# Side-chain changes in a minibinder against an Orientia tsutsugamushi TPR protein

The binder covers a largely helical surface of a TPR repeat family protein from Orientia tsutsugamushi. Glycines, alanines and larger hydrophobic residues lie here among asparagines and charged side chains.

The target sequence, which may be one domain of the protein, is: MHQHIIAKGIALNNLEKPKEAIENFDLAIKYNPRFAEAYNNKAISYGKLGKDKEAIVLCDLAKNINLNYVTAYNNKGASLAILGQYEEAIEKL

The starting minibinder has 91 residues: SPPPLSESEIRANNIATFFHNFVRVLEVSSSSDDDDAADVAAAKAYLAAMSGPNALELKDTFLDEHPRIKKKFKRFERVLRRLERRQRRQQ

The two are predicted to dock like this:
């Protein structure tokens, strides 16, 4: 059931509508507050909006729930690199 | 309402997300020289075309056709793996 809400949110992100995607992920979180993928995909939406500090918080929530753990680590790493908090990633590209 | 994502569609979305993150980092790390600008533009155009269950196959084809971008993408993968290990030790 919450998988349909996530699917819509993911489709909205792919259509470059991250604010609408966030509404779907918030609804998914309302139905299941321990749905790690919802937090992870919401973090992706915030990254698309350039809100990388907020994205990191959401990645950490997803990691704490332990679903899709690898994906949340990768998303956090990207936001850290953008914010200059992992200079190795930026300087070596 | 749209149907739930299959495992292959979830995997494709994860691949597209990873590539999107790469393009974001590539853009902030690039200079204004012509090759860097061309690489960012090509990666952005490809990112816009990425959707659906074929994301992995399309990504590999794109990277094989763009050796400069492929080299930077492999470095991005190594850096993120290293950062993941650092994050896990901090937990």
């Amino acid at each position: 059931m919450h998988q349909h809400i996530i699917a819509k949110g993911i489709a909205l992100n792919n259509l470059e509508k991250p604010k609408e995607a966030i509404e779907n992920f918030d609804l998914a979180i309302k139905y299941n507050p321990r749905f790690a993928e919802a937090y992870n995909n919401k973090a992706i939406s915030y990254g698309k909006l350039g809100k990388d500090k907020e994205a990191i918080v959401l990645c950490d929530l997803a990691k704490n729930i332990n679903l899709n753990y690898v994906t949340a680590y990768n998303n956090k790493g990207a936001s850290l690199a953008i914010l200059g908090q992992y200079e190795e990633a930026i300087e070596k590209l | 309402s749209p149907p739930p994502l299959s495992e292959s569609e979830i995997r494709a979305n994860n691949i597209a997300t990873f590539f999107h993150n790469f393009v974001r980092v590539l853009e902030v790390s690039s200079s204004s020289d012509d090759d860097d600008a061309a690489d960012v533009a090509a990666a952005k155009a490809y990112l816009a075309a990425m959707s659906g269950p074929n994301a992995l196959e399309l990504k590999d084809t794109f990277l094989d056709e763009h050796p400069r971008i492929k080299k930077k993408f492999k470095r991005f993968e190594r850096v993120l793996r290293r950062l993941e290990r650092r994050q896990r030790r901090q937990q």

All structures and binding effects described here are computed, and only experiments could confirm them. The binder initially meets the target through its N-terminal loop and helices 1 and 4. Each variant is made from, and compared with, the best design so far.

## 1. H20N+N21E+V28A+K59Y

H20N+N21E+V28A+K59Y makes predicted binding much weaker. Originally, binder N21 hydrogen-bonds to target N75 and V28 rests against target I82, while binder H20 and K59 make little contact. Disturbing that bond and shortening the valine could both matter, but the variant cannot be reliably placed on the target.

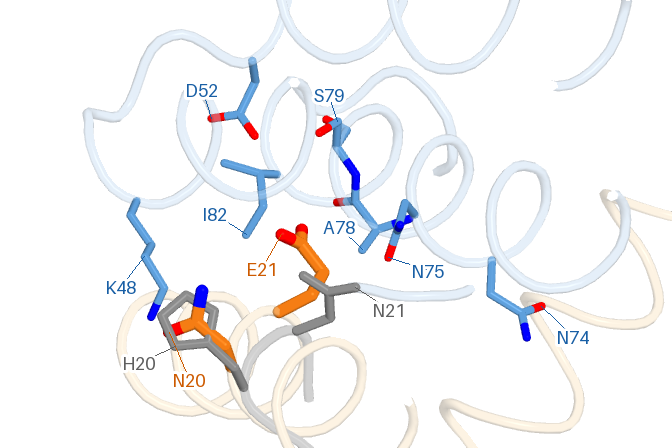
N21E and H20N overlaid on the earlier pose near target K48, N75 and A78, with old side chains gray, new ones orange and target residues blue. Only one of the repeated predictions is pictured each time, with dashes for its possible hydrogen bonds; the description keeps to bonds found in a majority of the models.

## 2. R24V

With R24V, modelled binding gets much worse. In helix 1, binder R24 forms a salt bridge with target D52, hydrogen-bonds to the target G47 backbone and lies against target I82. Valine has neither the reach nor the charge for these polar contacts, which probably explains why no dependable pose emerges.

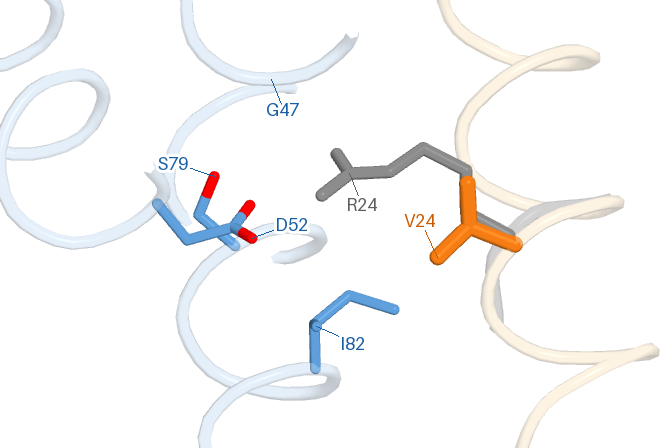
R24V overlaid on the earlier pose beside target G47, D52 and I82.

## 3. N13A+R24S+R75V+Q87G

N13A+R24S+R75V+Q87G is predicted to leave a far weaker binder. It removes R24 again, along with binder R75 and Q87, which hydrogen-bond to the target backbone at K92 and Y73, and N13, which touches target I10. The new contacts are uncertain, and losing R24 may be enough to explain the drop.

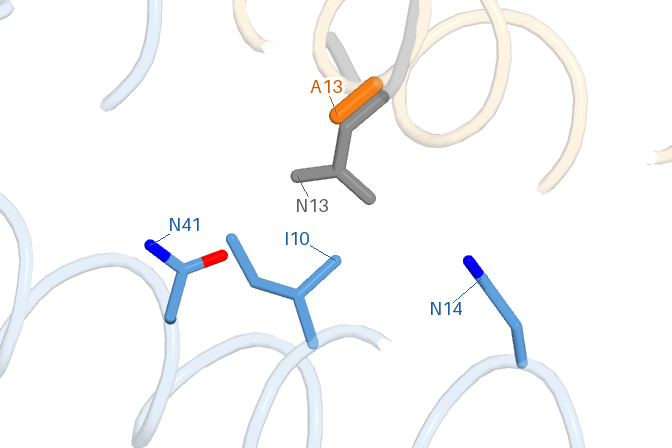
N13A overlaid on the earlier pose near target I10, N14 and N41.

## 4. N21S+L26R+R75W+R82D

N21S+L26R+R75W+R82D is expected to lower affinity sharply. The hydrogen-bonding binder residues N21 and R75 are replaced, while an arginine arrives near hydrophobic target L93 and an aspartate near acidic target E88. Any of these could contribute, and the resulting pose is unreliable.

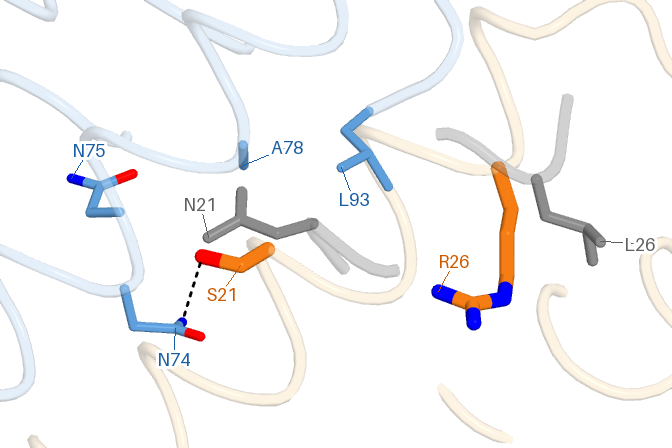
N21S and L26R with target N74, N75, A78 and L93.

## 5. S1Q+P3N+R82W+L83Y

The S1Q+P3N+R82W+L83Y variant shows poorer predicted binding. Binder Y83 keeps the leucine's contacts with target G77 and Y86 and adds target K76 and L80, and Q1 meets target H4. However, binder W82 finds no steady partner, P2 leaves target K8, and Q87 trades its hydrogen bond to the target Y73 backbone for one to K76. The cost cannot be assigned to one mutation.

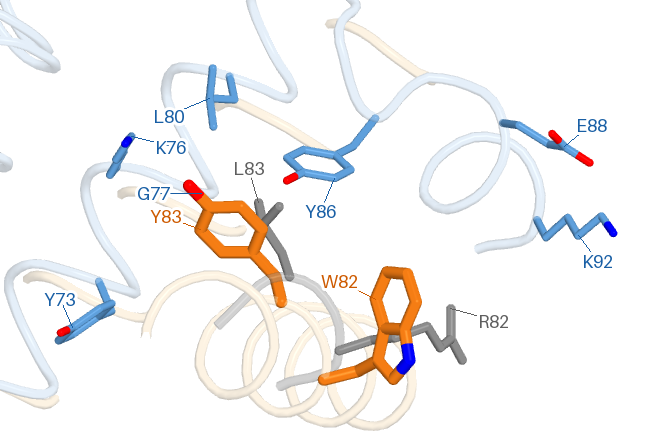
L83Y and R82W with target K76, G77, L80, Y86 and E88.

## 6. L5M+V25T+E84T+R88M

Against the best design so far, L5M+V25T+E84T+R88M likely loses on computed binding. Binder T84 gains a hydrogen bond to target N74, and M88 stays on target Y73. Yet binder position 5 loses target A7, position 25 shifts from target L93 to I82, and V79 leaves target A89. The lost hydrophobic packing may outweigh the new bond.

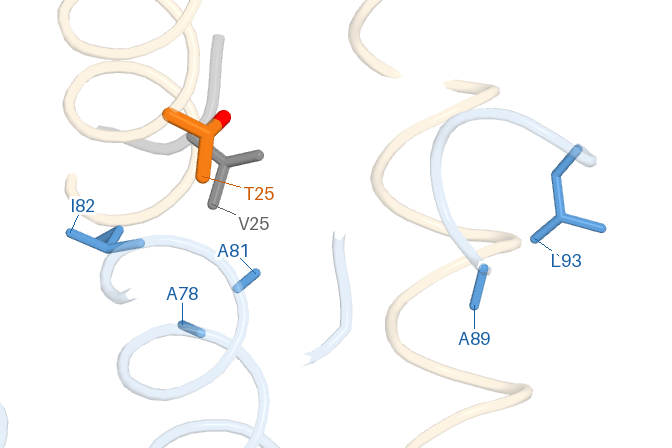
V25T among target A78, I82, A89 and L93.

## 7. P4N

P4N makes predicted binding no different to speak of. This loop residue moves from target H4 to Q3, and binder P2 loses target K8, suggesting that these peripheral contacts matter little.

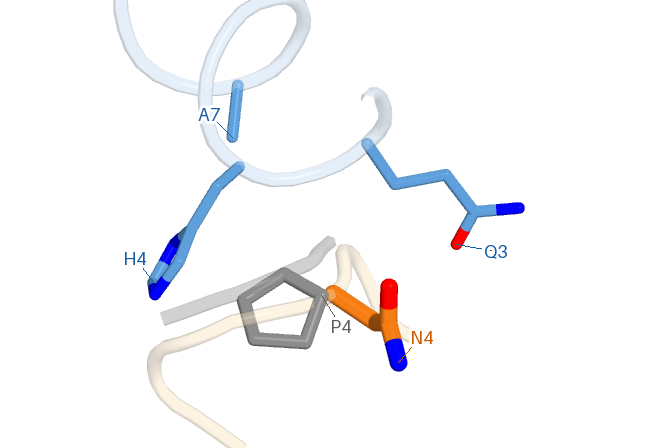
P4N beside target Q3, H4 and A7.

## 8. P4T

With P4T, modelled binding stays about where it was. The threonine only grazes target H4 and A7, so the proline's packing again appears dispensable. Neither replacement is kept.

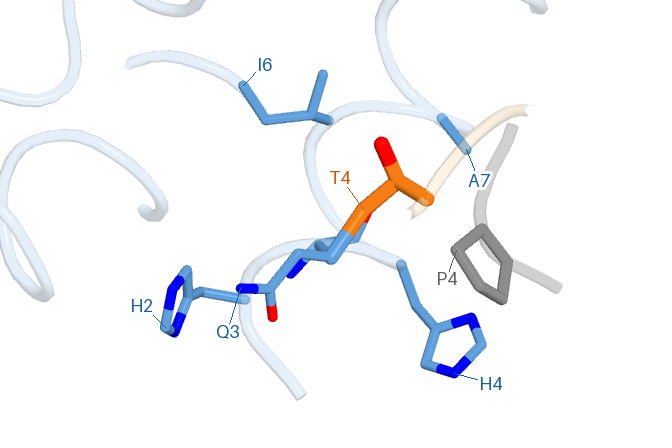
P4T near target H4, I6 and A7.

## 9. N13Q+S29L+L80A+L83F

N13Q+S29L+L80A+L83F leaves a much weaker binder in the prediction. Binder L80 and L83 both cover target G77, whose lack of a side chain leaves room for bulky partners. Alanine at 80 may leave that space empty, although the uncertain pose and accompanying mutations prevent a firm conclusion.

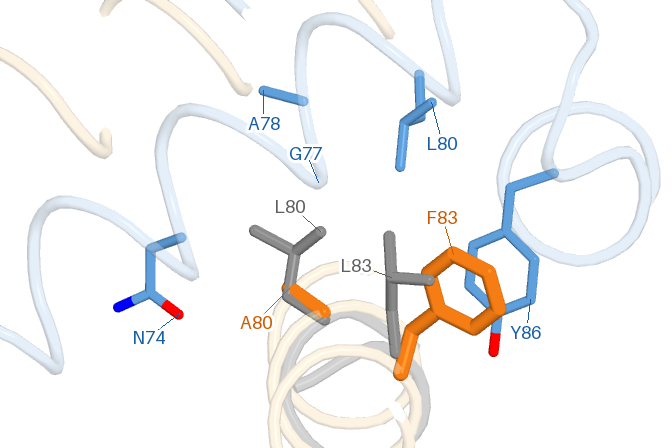
L83F and L80A overlaid on the earlier pose near target N74, G77 and Y86.

## 10. P2T+N13L+R24P+R75D

P2T+N13L+R24P+R75D is expected to reduce affinity greatly. Proline removes the salt bridge to target D52 and may distort helix 1, while aspartate cannot donate binder R75's hydrogen bond to the target K92 backbone. No trustworthy pose results, and the starting design remains the best so far.

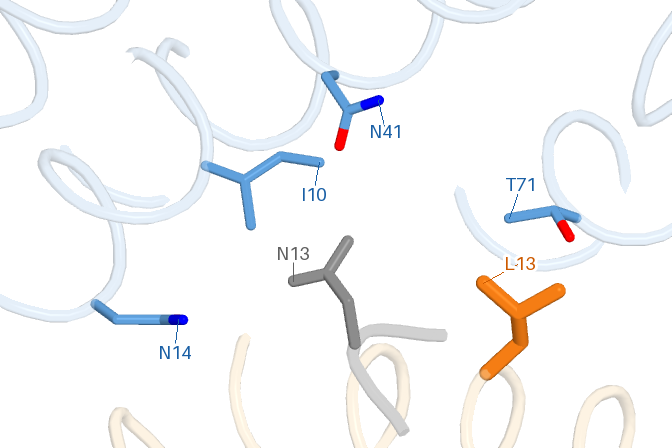
N13L overlaid on the earlier pose near target I10, N41 and T71.

## 11. L80M

The L80M variant shows better predicted binding and is carried forward. In helix 4, the leucine contacts target N74 and G77, whereas methionine contacts target G77 and A78. Its flexible, unbranched chain may fit more closely over these small residues.

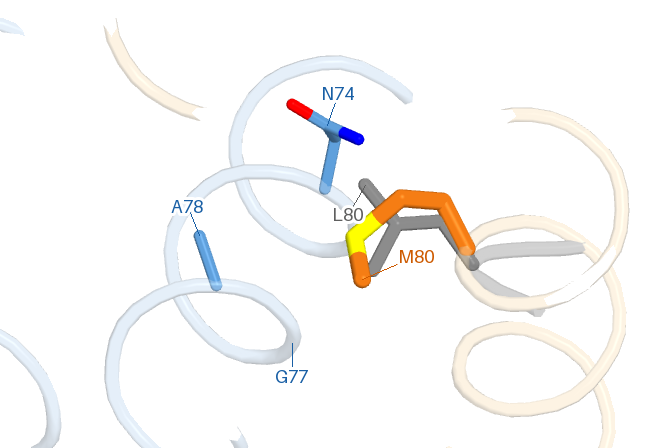
L80M against target N74, G77 and A78.

## 12. T17I

Against the best design so far, T17I likely ties on computed binding and is not kept. Both side chains reach target I44 from helix 1, so the threonine hydroxyl seems unnecessary. Binder L5 loses target A7 without evident cost.

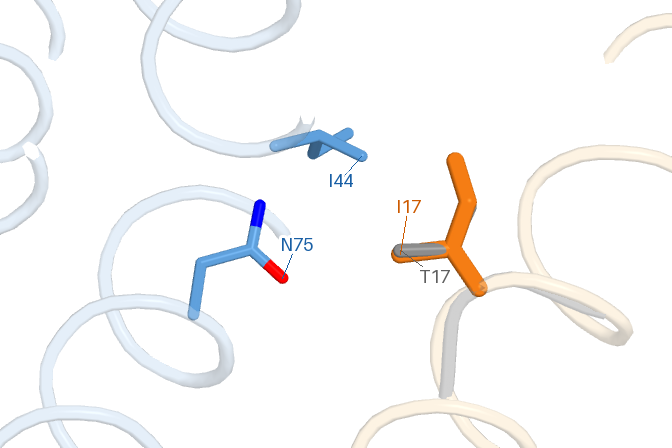
T17I beside target I44 and N75.

## 13. P3S+S8A+H20E+L83F

P3S+S8A+H20E+L83F makes predicted binding stronger, and all four are retained. Binder F83 extends the leucine's footprint on target G77 and Y86 to Y73, K76 and L80. Binder E20 forms a salt bridge with target K48, though close to the like-charged target E16, and binder S3 and A8 make no steady contact. Target Y86 also gains a hydrogen bond to the binder V79 backbone while losing contact with binder R86.

Broader packing and the salt bridge are both plausible causes. L83F also occurs in variant 9, so it does not guarantee a gain.

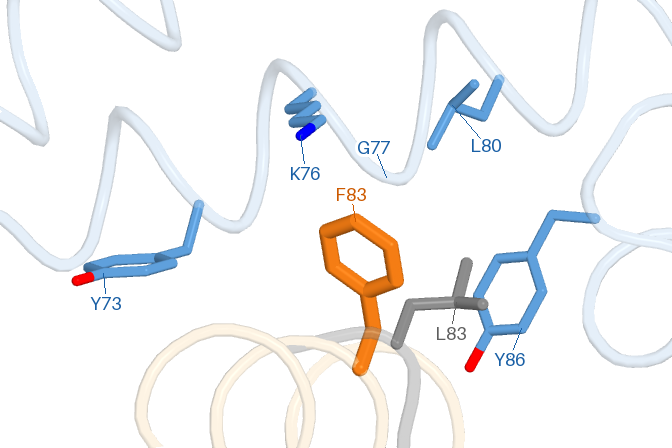
L83F among target Y73, K76, G77, L80 and Y86.

## 14. T17I

When T17I is made in this new background, modelled binding stays roughly where it was. Isoleucine again preserves the contact with target I44 without adding a partner, and threonine is retained.

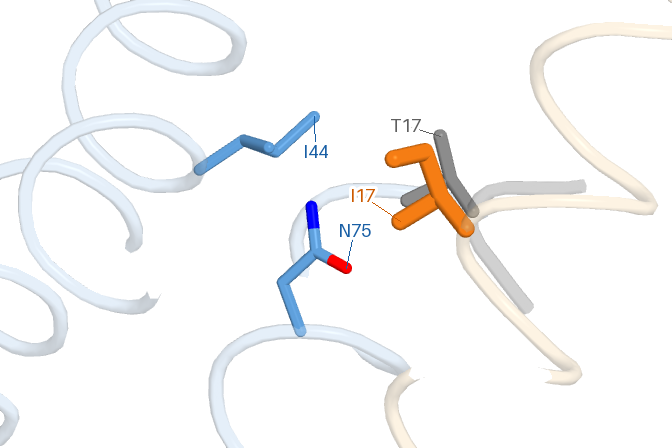
T17I with target I44 and N75.

## 15. N21V+M80L+R82E+F83S

N21V+M80L+R82E+F83S is predicted to leave a far weaker binder. It undoes the favorable methionine, removes the aromatic ring and eliminates the amide that bonds to target N75. Binder R82, by now in a salt bridge with target E88, also reverses charge. These losses may add up, though the variant has no reliable pose.

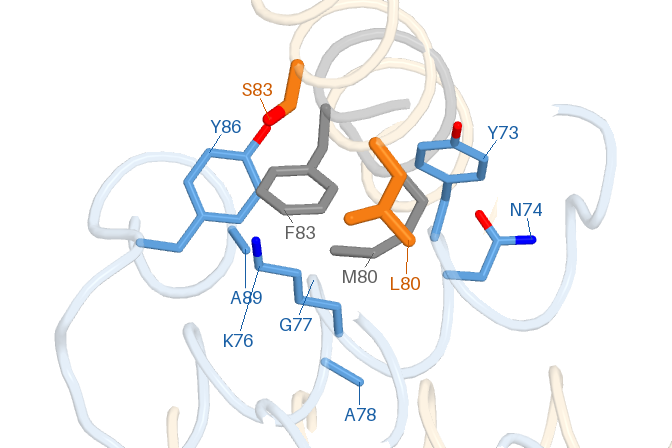
F83S and M80L overlaid on the earlier pose near target Y73, G77, A78 and Y86.

## 16. I10V+F18I+E20H+L47K

I10V+F18I+E20H+L47K is expected to raise affinity and is kept. From helix 2, binder K47 forms a salt bridge with target E16, despite the nearby positive target K48. The restored binder H20 rests against K48, giving up a salt bridge but removing a negative charge near E16. Binder I18 touches target N74 less than phenylalanine does, and binder V10 has no steady contact.

Binder N13 and N21 gain hydrogen bonds to target N41 and N74 respectively, while R24 loses its bond to target G47. Better charge pairing and the new bonds may explain the gain, but no mutation is tested alone.

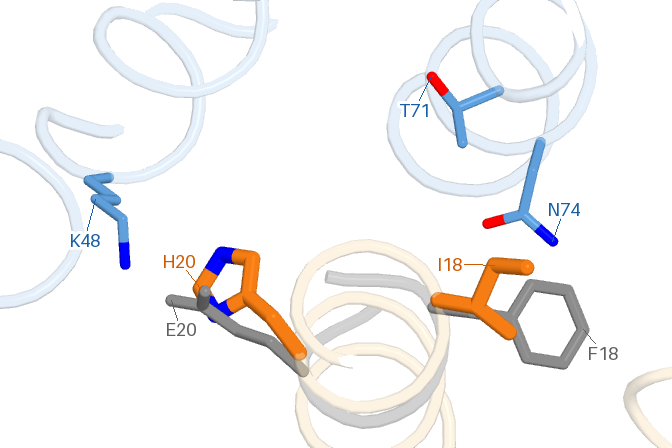
E20H and F18I near target K48, T71 and N74.

## The final design and the target's preferences

Variant 16 is the best overall and is predicted to bind far better than the start, from which it differs by P3S+S8A+I10V+F18I+L47K+L80M+L83F.

Its sequence is: SPSPLSEAEVRANNIATIFHNFVRVLEVSSSSDDDDAADVAAAKAYKAAMSGPNALELKDTFLDEHPRIKKKFKRFERVMRRFERRQRRQQ

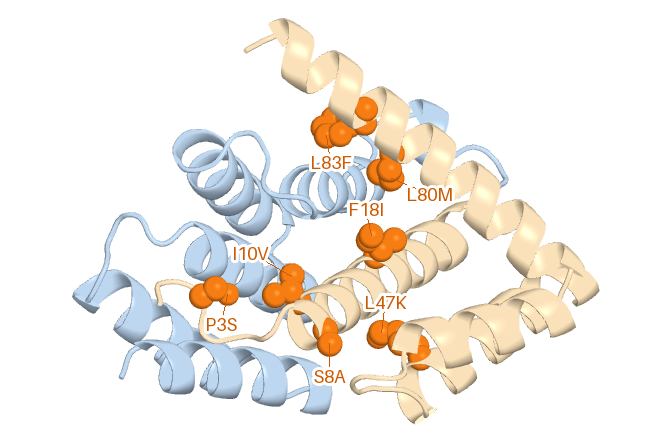
The final complex, with the target pale blue, the binder pale orange and side chains that differ from the start as orange spheres.

The predictions favor an interface carried by binder helices 1 and 4. The clearest evidence, from single mutations, supports arginine at 24, paired with target D52, and methionine at 80, over target G77. Combined mutations suggest, less firmly, phenylalanine at 83 between target Y73 and Y86, asparagine at 21 for target N74 and N75, and positive side chains at 47 and 82 opposite target E16 and E88.

Binder positions 4 and 17 tolerate the replacements tried. The predictions argue against removing R24 and, more tentatively, against small side chains at 80 or 83, an acidic residue at 82, and replacing N21 or R75.